Target, a DUF4258 domain-containing protein from Oceanobacillus: MATIMECKHVKECKRKAEIWQENQEKYSAIGQHELDDFLELYDDKKAAIKMDQHFEKRCVERAISTSDVTSILEFGWVIERNETLGNVSVVLLGFTGKPYKPLHVVYHIVSERKWVAVTAYRPISQPWKWSKNYDKRICFCVKDGEL

Starting binder, a 63-residue minibinder: SLFEELVEIYKEAIEARSSAERVELINRFRQVFTEFLQQAGPDDDEKVKELQRYYKEIQRAAR

The predicted pose of the binder on its target:
């Protein structure tokens, strides 16, 4: 029996989404400046992304190519920025494939010259969690409908 | 068309007079571009490449 794949706490998630979006308006702008600065160095080959074997294996399992990941870095934009205990991560949104589909790539910012790809996924696998453009989080339920 | 709308946003963003106006136009570009990309088919690859070039240009201009 498949779990129903929908938001289980609509009112609570709506309230959380409003607060989240207000905060991410500021934080994603900070992340976008960090990406723009990183890309300037990256284009000059003075900065790099790191993709370890575990990340690459998960991408193969999900039919996400390394060119998909680099395309999001070069032509996507930051939709979320999170900082926990000094560890900064950003979520980038872009579109790859034929037909073009949304792709999210999460990077850990190690330094201005080094970003580490942490995870990549197609948000269409959980469409109830995202706005129609896949740029805004609208559901905060975790597995099995927990908040 | 969404392509023509994106071209117009690009032109306005290049000529924006303030940082606030430019940021607003770039955000609008992203929203419309996302809509375009969700409708894009195989025949739209050259348009996508052109729009990606425009996006990089307006982002660089906004630094």

The site centred on the target's aromatic residues Phe75, Trp77, Phe95 and Tyr100. Around them lay Lys98, a loop carrying Lys132, Asn133 and Tyr134, and an acidic helix bearing Asp36 and Glu40. The binder's second helix lay across target Trp77, Phe95 and the Asn133 loop, while its third ran from target Lys98 and Tyr100 past Phe75 to the acidic helix. All structures and binding effects described here were computed, and none was measured.

## Mutant 1: positions 30, 37 and 38

The binder's second helix received alanine in place of Arg30, isoleucine in place of Leu37 and leucine in place of Gln38. On the target, Arg30 had rested against Trp77, and Leu37 against Phe95 and Tyr100. Gln38 had touched Phe95 and hydrogen-bonded to Asn133 and the Lys132 backbone.

Predicted recognition of the target was far poorer than in the starting design, which remained the incumbent, or best design so far. The binder shifted, Ala30 lost target Trp77, Leu38 kept only Phe95, and binder Gln59 lost its hydrogen bond to target Asp36. Any of these losses may have contributed.

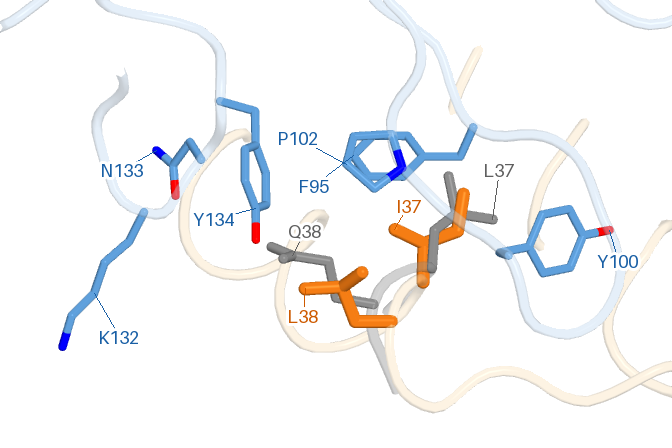
Leucine in place of Gln38 and isoleucine in place of Leu37, with old side chains gray, new ones orange and target residues, including Phe95, Tyr100 and Asn133, blue. Only one of the repeated predictions is pictured each time, with dashes for its possible hydrogen bonds; the description keeps to bonds found in a majority of the models.

## Mutant 2: position 42

Glutamate went in place of Pro42, a binder loop residue with no lasting target contact. This binder was predicted to be a comparable hit to the incumbent and was not kept. Glu42 lay against target Lys98, but the pairing of opposite charges apparently added little.

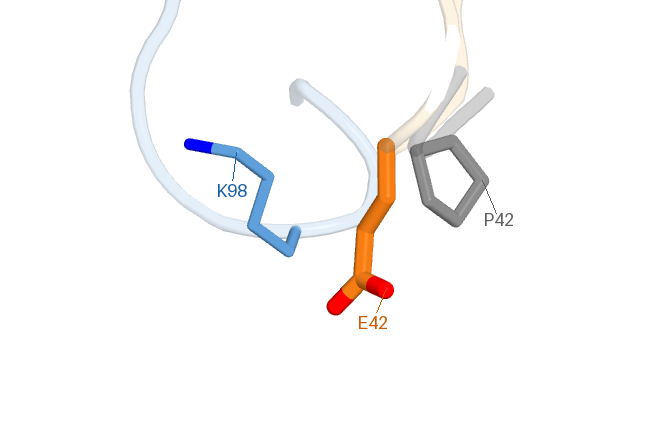
Glutamate in place of Pro42, with target Lys98.

## Mutant 3: positions 30, 41 and 56

This mutant had alanine in place of Arg30, isoleucine in place of Gly41 and asparagine in place of Lys56. Arg30 had touched target Trp77, Gly41 had grazed Tyr100, and Lys56 had met Phe75 while hydrogen-bonding to the Glu74 backbone.

It was predicted to lose much of the incumbent's affinity. No reliable bound arrangement emerged, so contacts could not explain the loss. Shorter side chains at 30 and 56, or a loop deprived of its flexible glycine, were possible causes.

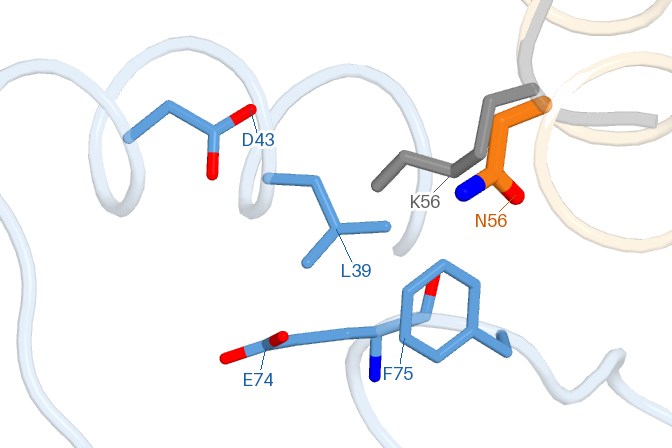
Asparagine in place of Lys56, overlaid on the incumbent's pose, with target Leu39, Asp43, Glu74 and Phe75.

## Mutant 4: position 31

A mutant with lysine in place of Gln31, which had brushed target Asn133, was built from the incumbent. It was modelled as neither stronger nor weaker and was set aside. Lys31 made no persistent contact, suggesting that this side chain mattered little.

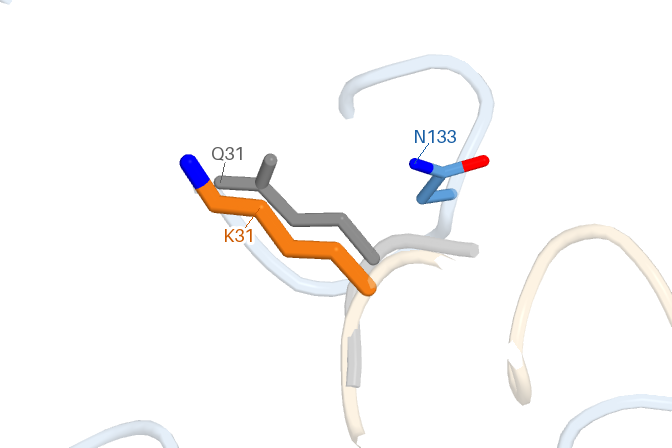
Lysine in place of Gln31, with target Asn133.

## Mutant 5: positions 31 and 38

Lysine in place of Gln31 was paired with isoleucine in place of Gln38. Gln31 had grazed target Asn133, while Gln38 had touched Phe95 and hydrogen-bonded to Lys132 and Asn133.

Predicted recognition improved, and this mutant became the incumbent. Ile38 gave up the hydrogen bonds but sat against target Phe95 and Asn133, and binder Arg63 settled against target Glu40. Since Lys31 alone had been neutral, isoleucine probably supplied the gain, perhaps through the fit of its branched nonpolar side chain in this setting.

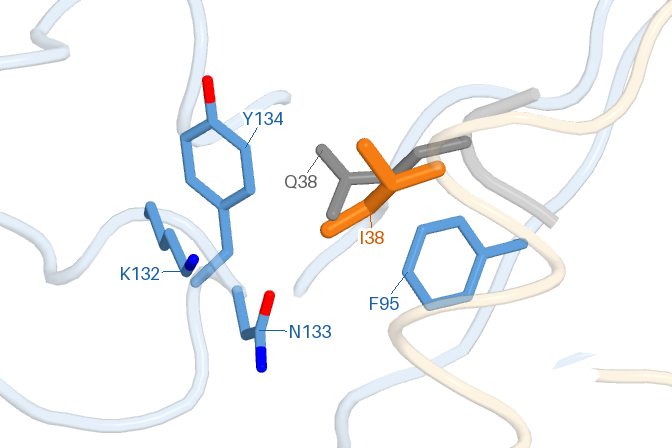
Isoleucine in place of Gln38, with target Phe95, Lys132, Asn133 and Tyr134.

## Mutant 6: positions 37 and 55

Phenylalanine went in place of both Leu37, which had touched target Phe95 and Tyr100, and Tyr55, which had touched target Trp77. The resulting binder was a far weaker predicted hit than the incumbent.

Both new rings kept those partners, but binder Ile38 lost target Asn133 and binder Gln59 lost its bond to target Asp36. The helices may have seated differently, though neither mutation could be blamed separately.

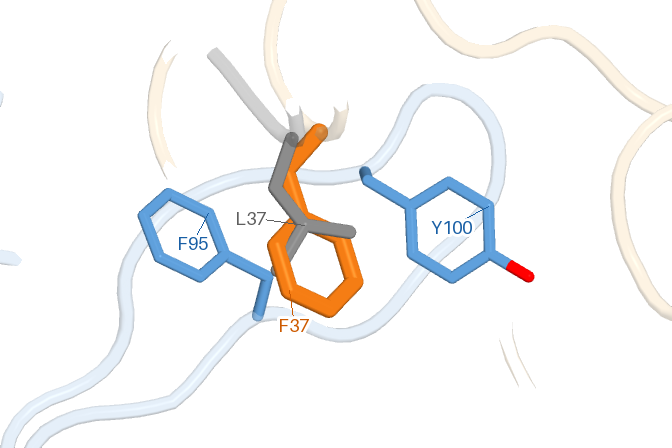
Phenylalanine in place of Leu37, with target Phe95 and Tyr100.

## Mutant 7: position 37

The only mutation was tyrosine in place of Leu37, the neighbour of target Phe95 and Tyr100. The mutant was predicted to gain affinity and became the incumbent.

Tyr37 met the same rings. Binder Arg63 gained contact with target Asp36, while binder Ile38 loosened from target Asn133. A broad ring with a polar tip plausibly suited this aromatic patch, although no hydrogen bond from the hydroxyl appeared.

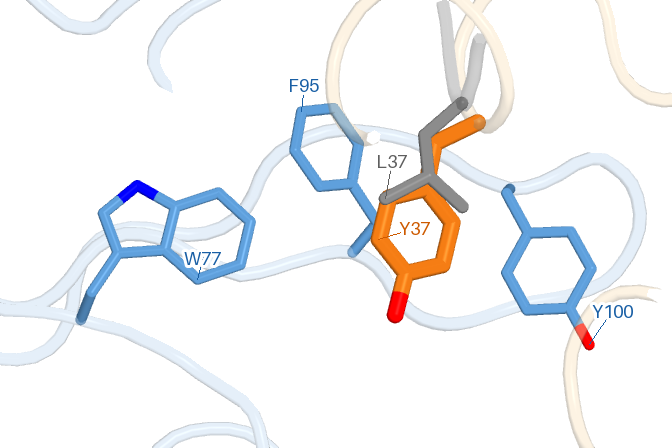
Tyrosine in place of Leu37, with target Trp77, Phe95 and Tyr100.

## Mutant 8: positions 11, 42 and 59

The incumbent was given arginine in place of Lys11, glutamate in place of Pro42 and threonine in place of Gln59. Only Gln59 had held the target, through a hydrogen bond to Asp36.

The mutant was computed to be neither stronger nor weaker and was not kept. None of the new residues made a stable contact. Binder Arg60 reached target Leu39 and took over Lys56's bond to the target's Glu74 backbone, possibly offsetting the loss at Asp36.

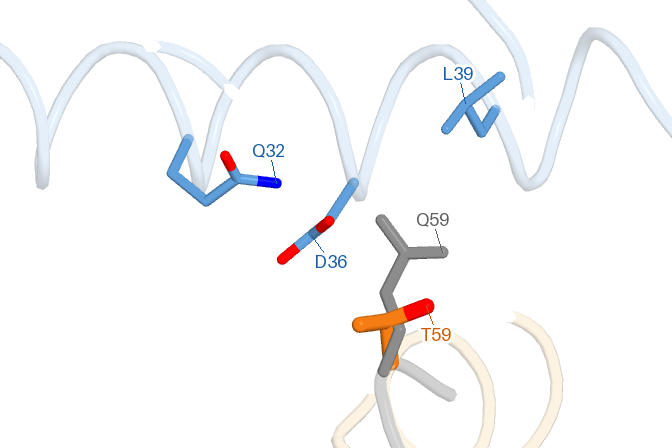
Threonine in place of Gln59, with target Gln32, Asp36 and Leu39.

## Mutant 9: positions 37 and 52

Leucine returned in place of Tyr37, along with methionine in place of Gln52. Tyr37 had lain against target Phe95 and Tyr100, and Gln52 against Phe75.

Predicted recognition was far poorer than in the incumbent. Met52 kept target Phe75, but Leu37 reached only Phe95, and binder Gln59 lost its bond to target Asp36. Undoing the favorable tyrosine probably explained some of the drop, with methionine's share unknown.

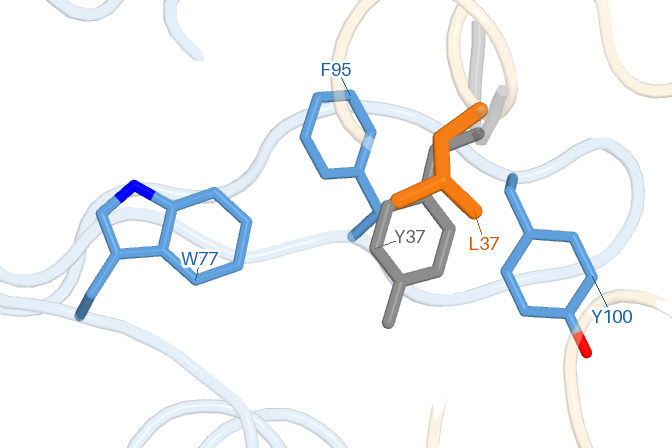
Leucine in place of Tyr37, with target Trp77, Phe95 and Tyr100.

## Mutant 10: positions 35 and 59

Methionine went in place of Glu35, which had no regular target partner, and threonine in place of Gln59, which had bonded to target Asp36. This binder was a comparable predicted hit, and the incumbent stayed.

Met35 stayed clear of the target, and Thr59 only skimmed Asp36. Binder Arg60 again engaged target Leu39 and Glu74 as binder Lys56 let go. The Gln59 bond therefore seemed replaceable.

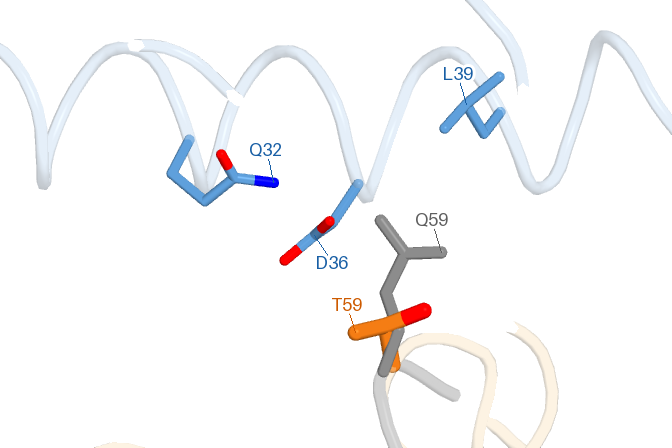
Threonine in place of Gln59, with target Gln32, Asp36 and Leu39.

## Mutant 11: position 55

Phenylalanine in place of Tyr55 removed just the hydroxyl from a binder ring lying against target Trp77. The mutant was predicted to lose affinity relative to the incumbent.

Phe55 still touched Trp77, but binder Phe33 no longer did. Binder Arg30 also lost target Gln32, and binder Lys56 its bond to target Glu74. The hydroxyl may have helped position the surrounding side chains.

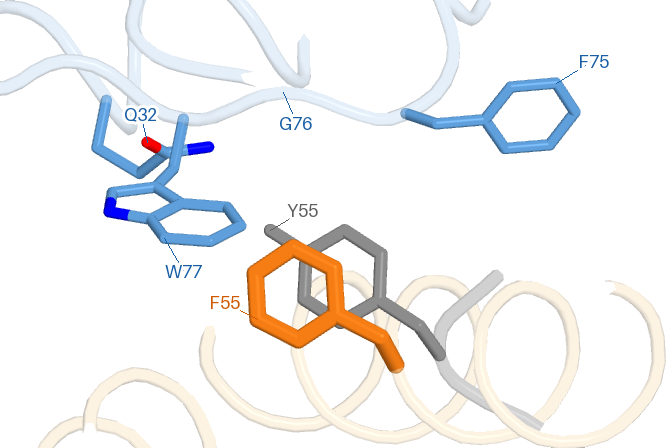
Phenylalanine in place of Tyr55, with target Gln32, Phe75, Gly76 and Trp77.

## Mutant 12: position 30

Leucine in place of Arg30, which had spanned target Gln32 and Trp77, was built into the incumbent. The mutant was modelled as the weaker binder.

Leu30 kept Trp77 but not Gln32, and binder Phe33 and Tyr55 both came away from Trp77. Arginine's long chain and flat cationic end suit a tryptophan ring, and may have held this cluster together.

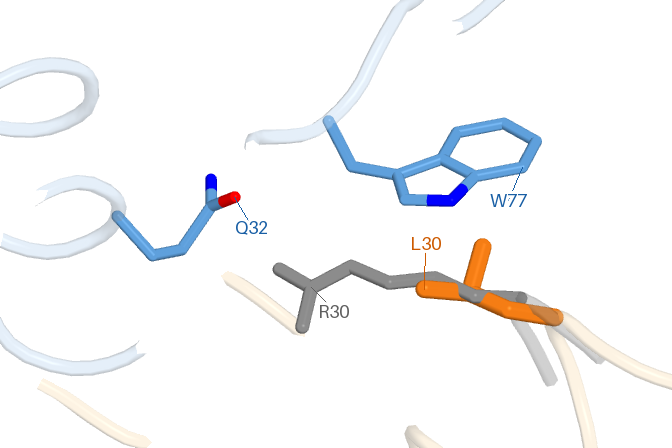
Leucine in place of Arg30, with target Gln32 and Trp77.

## Mutant 13: position 4

Aspartate went in place of Glu4, on the binder's first helix and away from the interface. Predicted recognition was about equal to that of the incumbent, which stayed. Asp4 also made no target contact, and preserving the charge presumably left little to change.

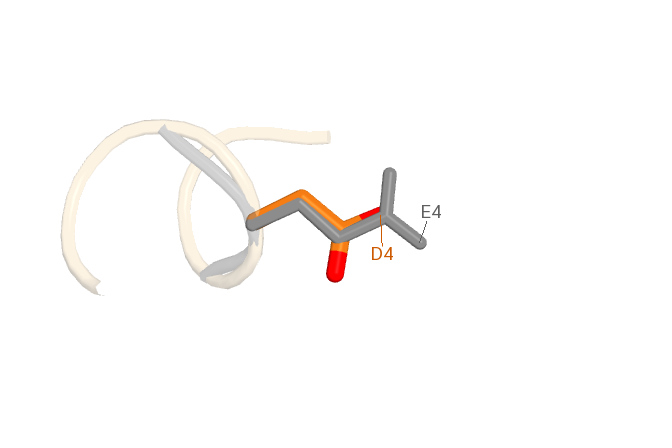
Aspartate in place of Glu4, with no target residue near enough to show.

## Mutant 14: positions 34, 35 and 38

This mutant carried alanine in place of Thr34, methionine in place of Glu35 and glutamine in place of Ile38. Thr34 had rested on target Phe95 and Asn133, Glu35 had no fixed partner, and Ile38 by now only grazed target Phe95, Lys132 and Asn133.

The binder was a stronger predicted hit and became the incumbent. Ala34 kept threonine's partners, and Met35 brushed target Asn133. Gln38 regained its hydrogen bonds to the target loop and lay against Phe95 and Tyr134. The backbone of binder Lys31 also bonded to target Asn133, although binder Asp45 lost its bond to target Tyr100.

A smaller residue at 34 may have let the helix settle against the loop, favoring glutamine where isoleucine had earlier helped. No mutant isolated that effect.

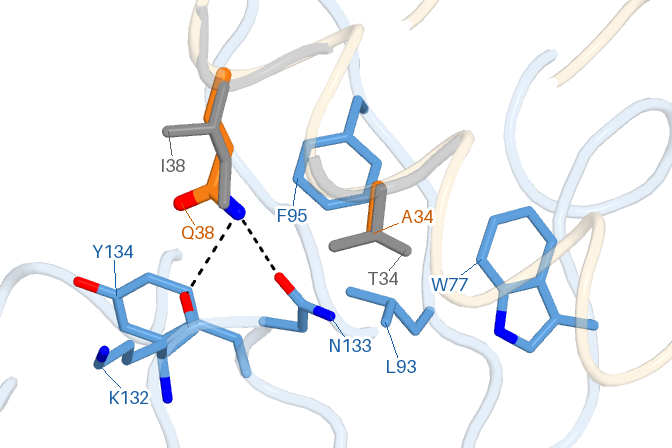
Glutamine in place of Ile38 and alanine in place of Thr34, with target residues including Phe95, Lys132, Asn133 and Tyr134.

## Mutant 15: position 55

Phenylalanine in place of Tyr55, still a partner of target Trp77, was tried on the new incumbent. The mutant was predicted to lose affinity. Phe55 retained Trp77 while binder Phe33 lost it again, supporting an indirect role for the hydroxyl.

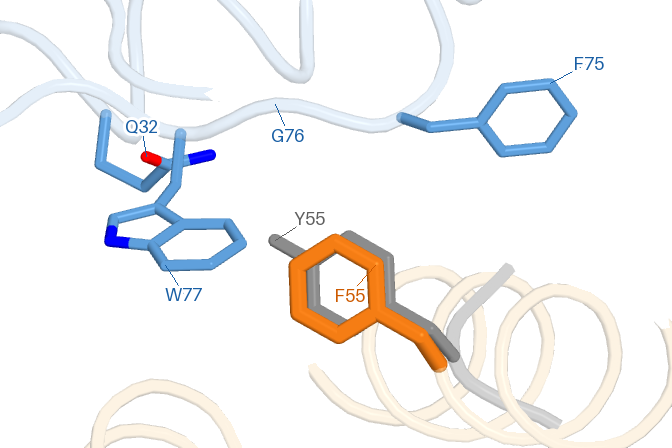
Phenylalanine in place of Tyr55, with target Gln32, Phe75, Gly76 and Trp77.

## Mutant 16: positions 37 and 55

Tryptophan in place of Tyr37 and phenylalanine in place of Tyr55 were built into the incumbent. Tyr37 had touched target Phe95 and Tyr100, and Tyr55 had touched Trp77. The mutant was computed to be much the weaker binder.

Trp37 kept both partners, but Phe55 moved to target Phe75. Despite new contacts, including a salt bridge from binder Arg30 to target Asp36, binder Lys31, Phe33 and Ala34 lost target Asn133, Trp77 and Phe95 respectively. The bulkier ring may have compounded the cost of Phe55.

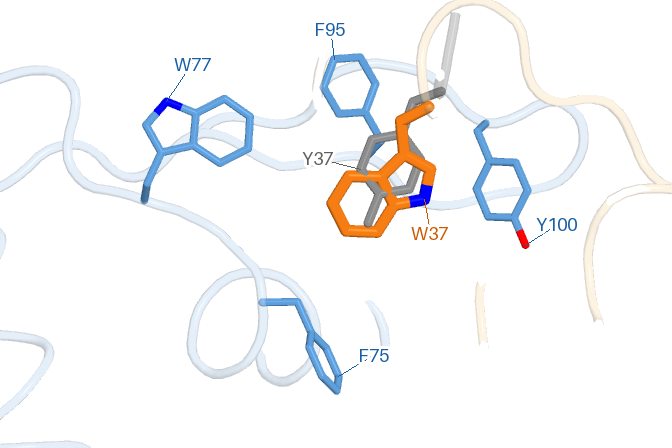
Tryptophan in place of Tyr37, with target Phe75, Trp77, Phe95 and Tyr100.

## Mutant 17: positions 37 and 56

Aspartate went in place of Tyr37, the partner of target Phe95 and Tyr100, and glutamate in place of Lys56, the partner of target Glu74 and Phe75.

Predicted recognition was far poorer than in the incumbent. The binder could not be placed reliably, leaving no contacts to interpret. Plausibly, a small acid suited the aromatic patch badly, and Glu56 was repelled by nearby target acids.

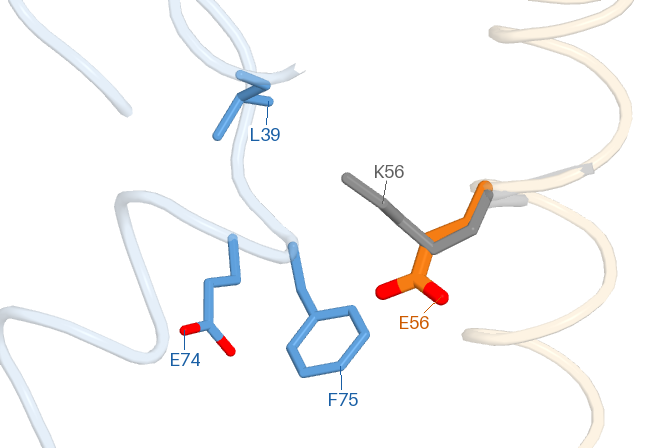
Glutamate in place of Lys56, overlaid on the incumbent's pose, with target Leu39, Glu74 and Phe75.

## Mutant 18: position 63

Lysine went in place of the binder's terminal Arg63, which had touched target Asp36 and formed a salt bridge with Glu40. This binder was a comparable predicted hit and was not kept. Lys63 touched Asp36 and bridged to target Asp37 and Glu40, suggesting that either positive side chain served.

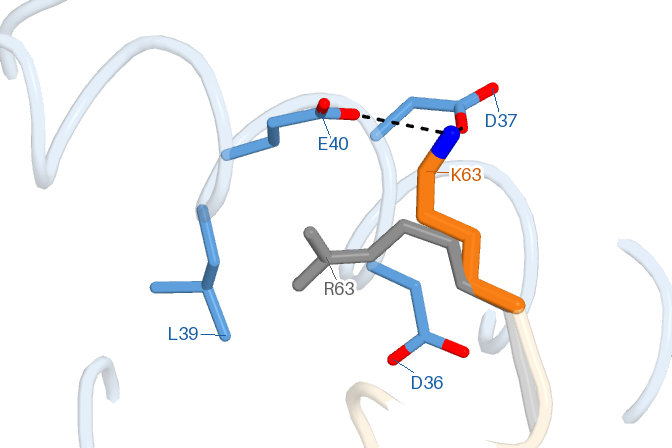
Lysine in place of Arg63, with target Asp36, Asp37, Leu39 and Glu40.

## Mutant 19: positions 33, 40 and 45

Tyrosine went in place of both Phe33 and Ala40, and leucine in place of Asp45. On the target, Phe33 had touched Trp77, Ala40 had grazed Tyr100, and Asp45 had formed a salt bridge with Lys98.

The mutant was predicted to lose much of the incumbent's affinity. Tyr33 kept target Trp77, Tyr40 found no partner, and Leu45 only skimmed target Tyr100. Binder Lys31 and Gln38 also lost their bonds to target Asn133. Losing these and the salt bridge probably hurt, though the mutations were not separated.

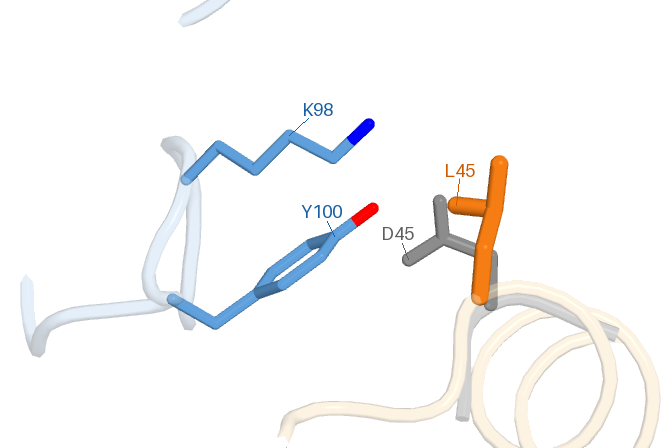
Leucine in place of Asp45, with target Lys98 and Tyr100.

## The best design

Mutant 14 was the best overall, predicted to bind far better than the start. It carried lysine in place of Gln31, alanine in place of Thr34, methionine in place of Glu35 and tyrosine in place of Leu37, with Gln38 restored. Its interface was modelled with confidence, although binder Lys31 lay near the like charge of target Lys136.

Final sequence: SLFEELVEIYKEAIEARSSAERVELINRFRKVFAMFYQQAGPDDDEKVKELQRYYKEIQRAAR

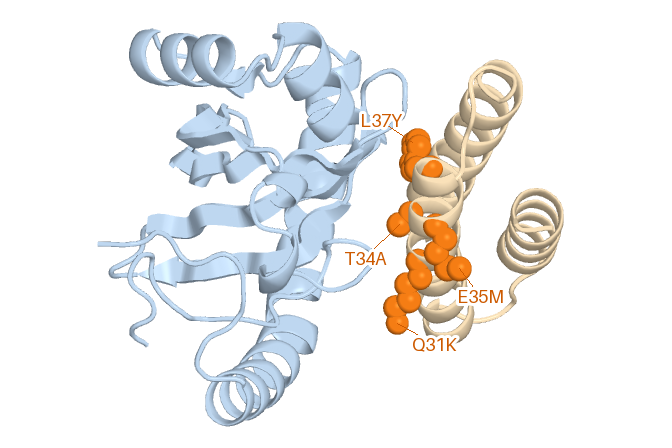
The final complex, with the target pale blue, the binder pale orange and side chains differing from the start as orange spheres.

## What the target wanted

The predictions favored aromatic side chains against the target's own rings. Tyrosine did best at binder position 37, against target Phe95 and Tyr100. Target Trp77 was best served by binder Arg30, Phe33 and Tyr55 together. At the target's Asn133 loop, the favored combination included a small Ala34 and a hydrogen-bonding Gln38, though isoleucine at 38 had done better alongside Thr34.

Around this core, the favored designs kept an acid at binder position 45 for target Lys98, lysine at 56 for target Glu74 and Phe75, and arginine or lysine at 63 for target Glu40. Binder positions 4, 11, 31, 35, 42 and 59 tolerated the changes tried.

The predictions argued most directly against removing the hydroxyl of binder Tyr55 or putting leucine in place of Arg30. Alanine at 30, tryptophan or aspartate at 37, leucine at 45, and asparagine or glutamate at 56 also looked best avoided, though each was tried only alongside other mutations.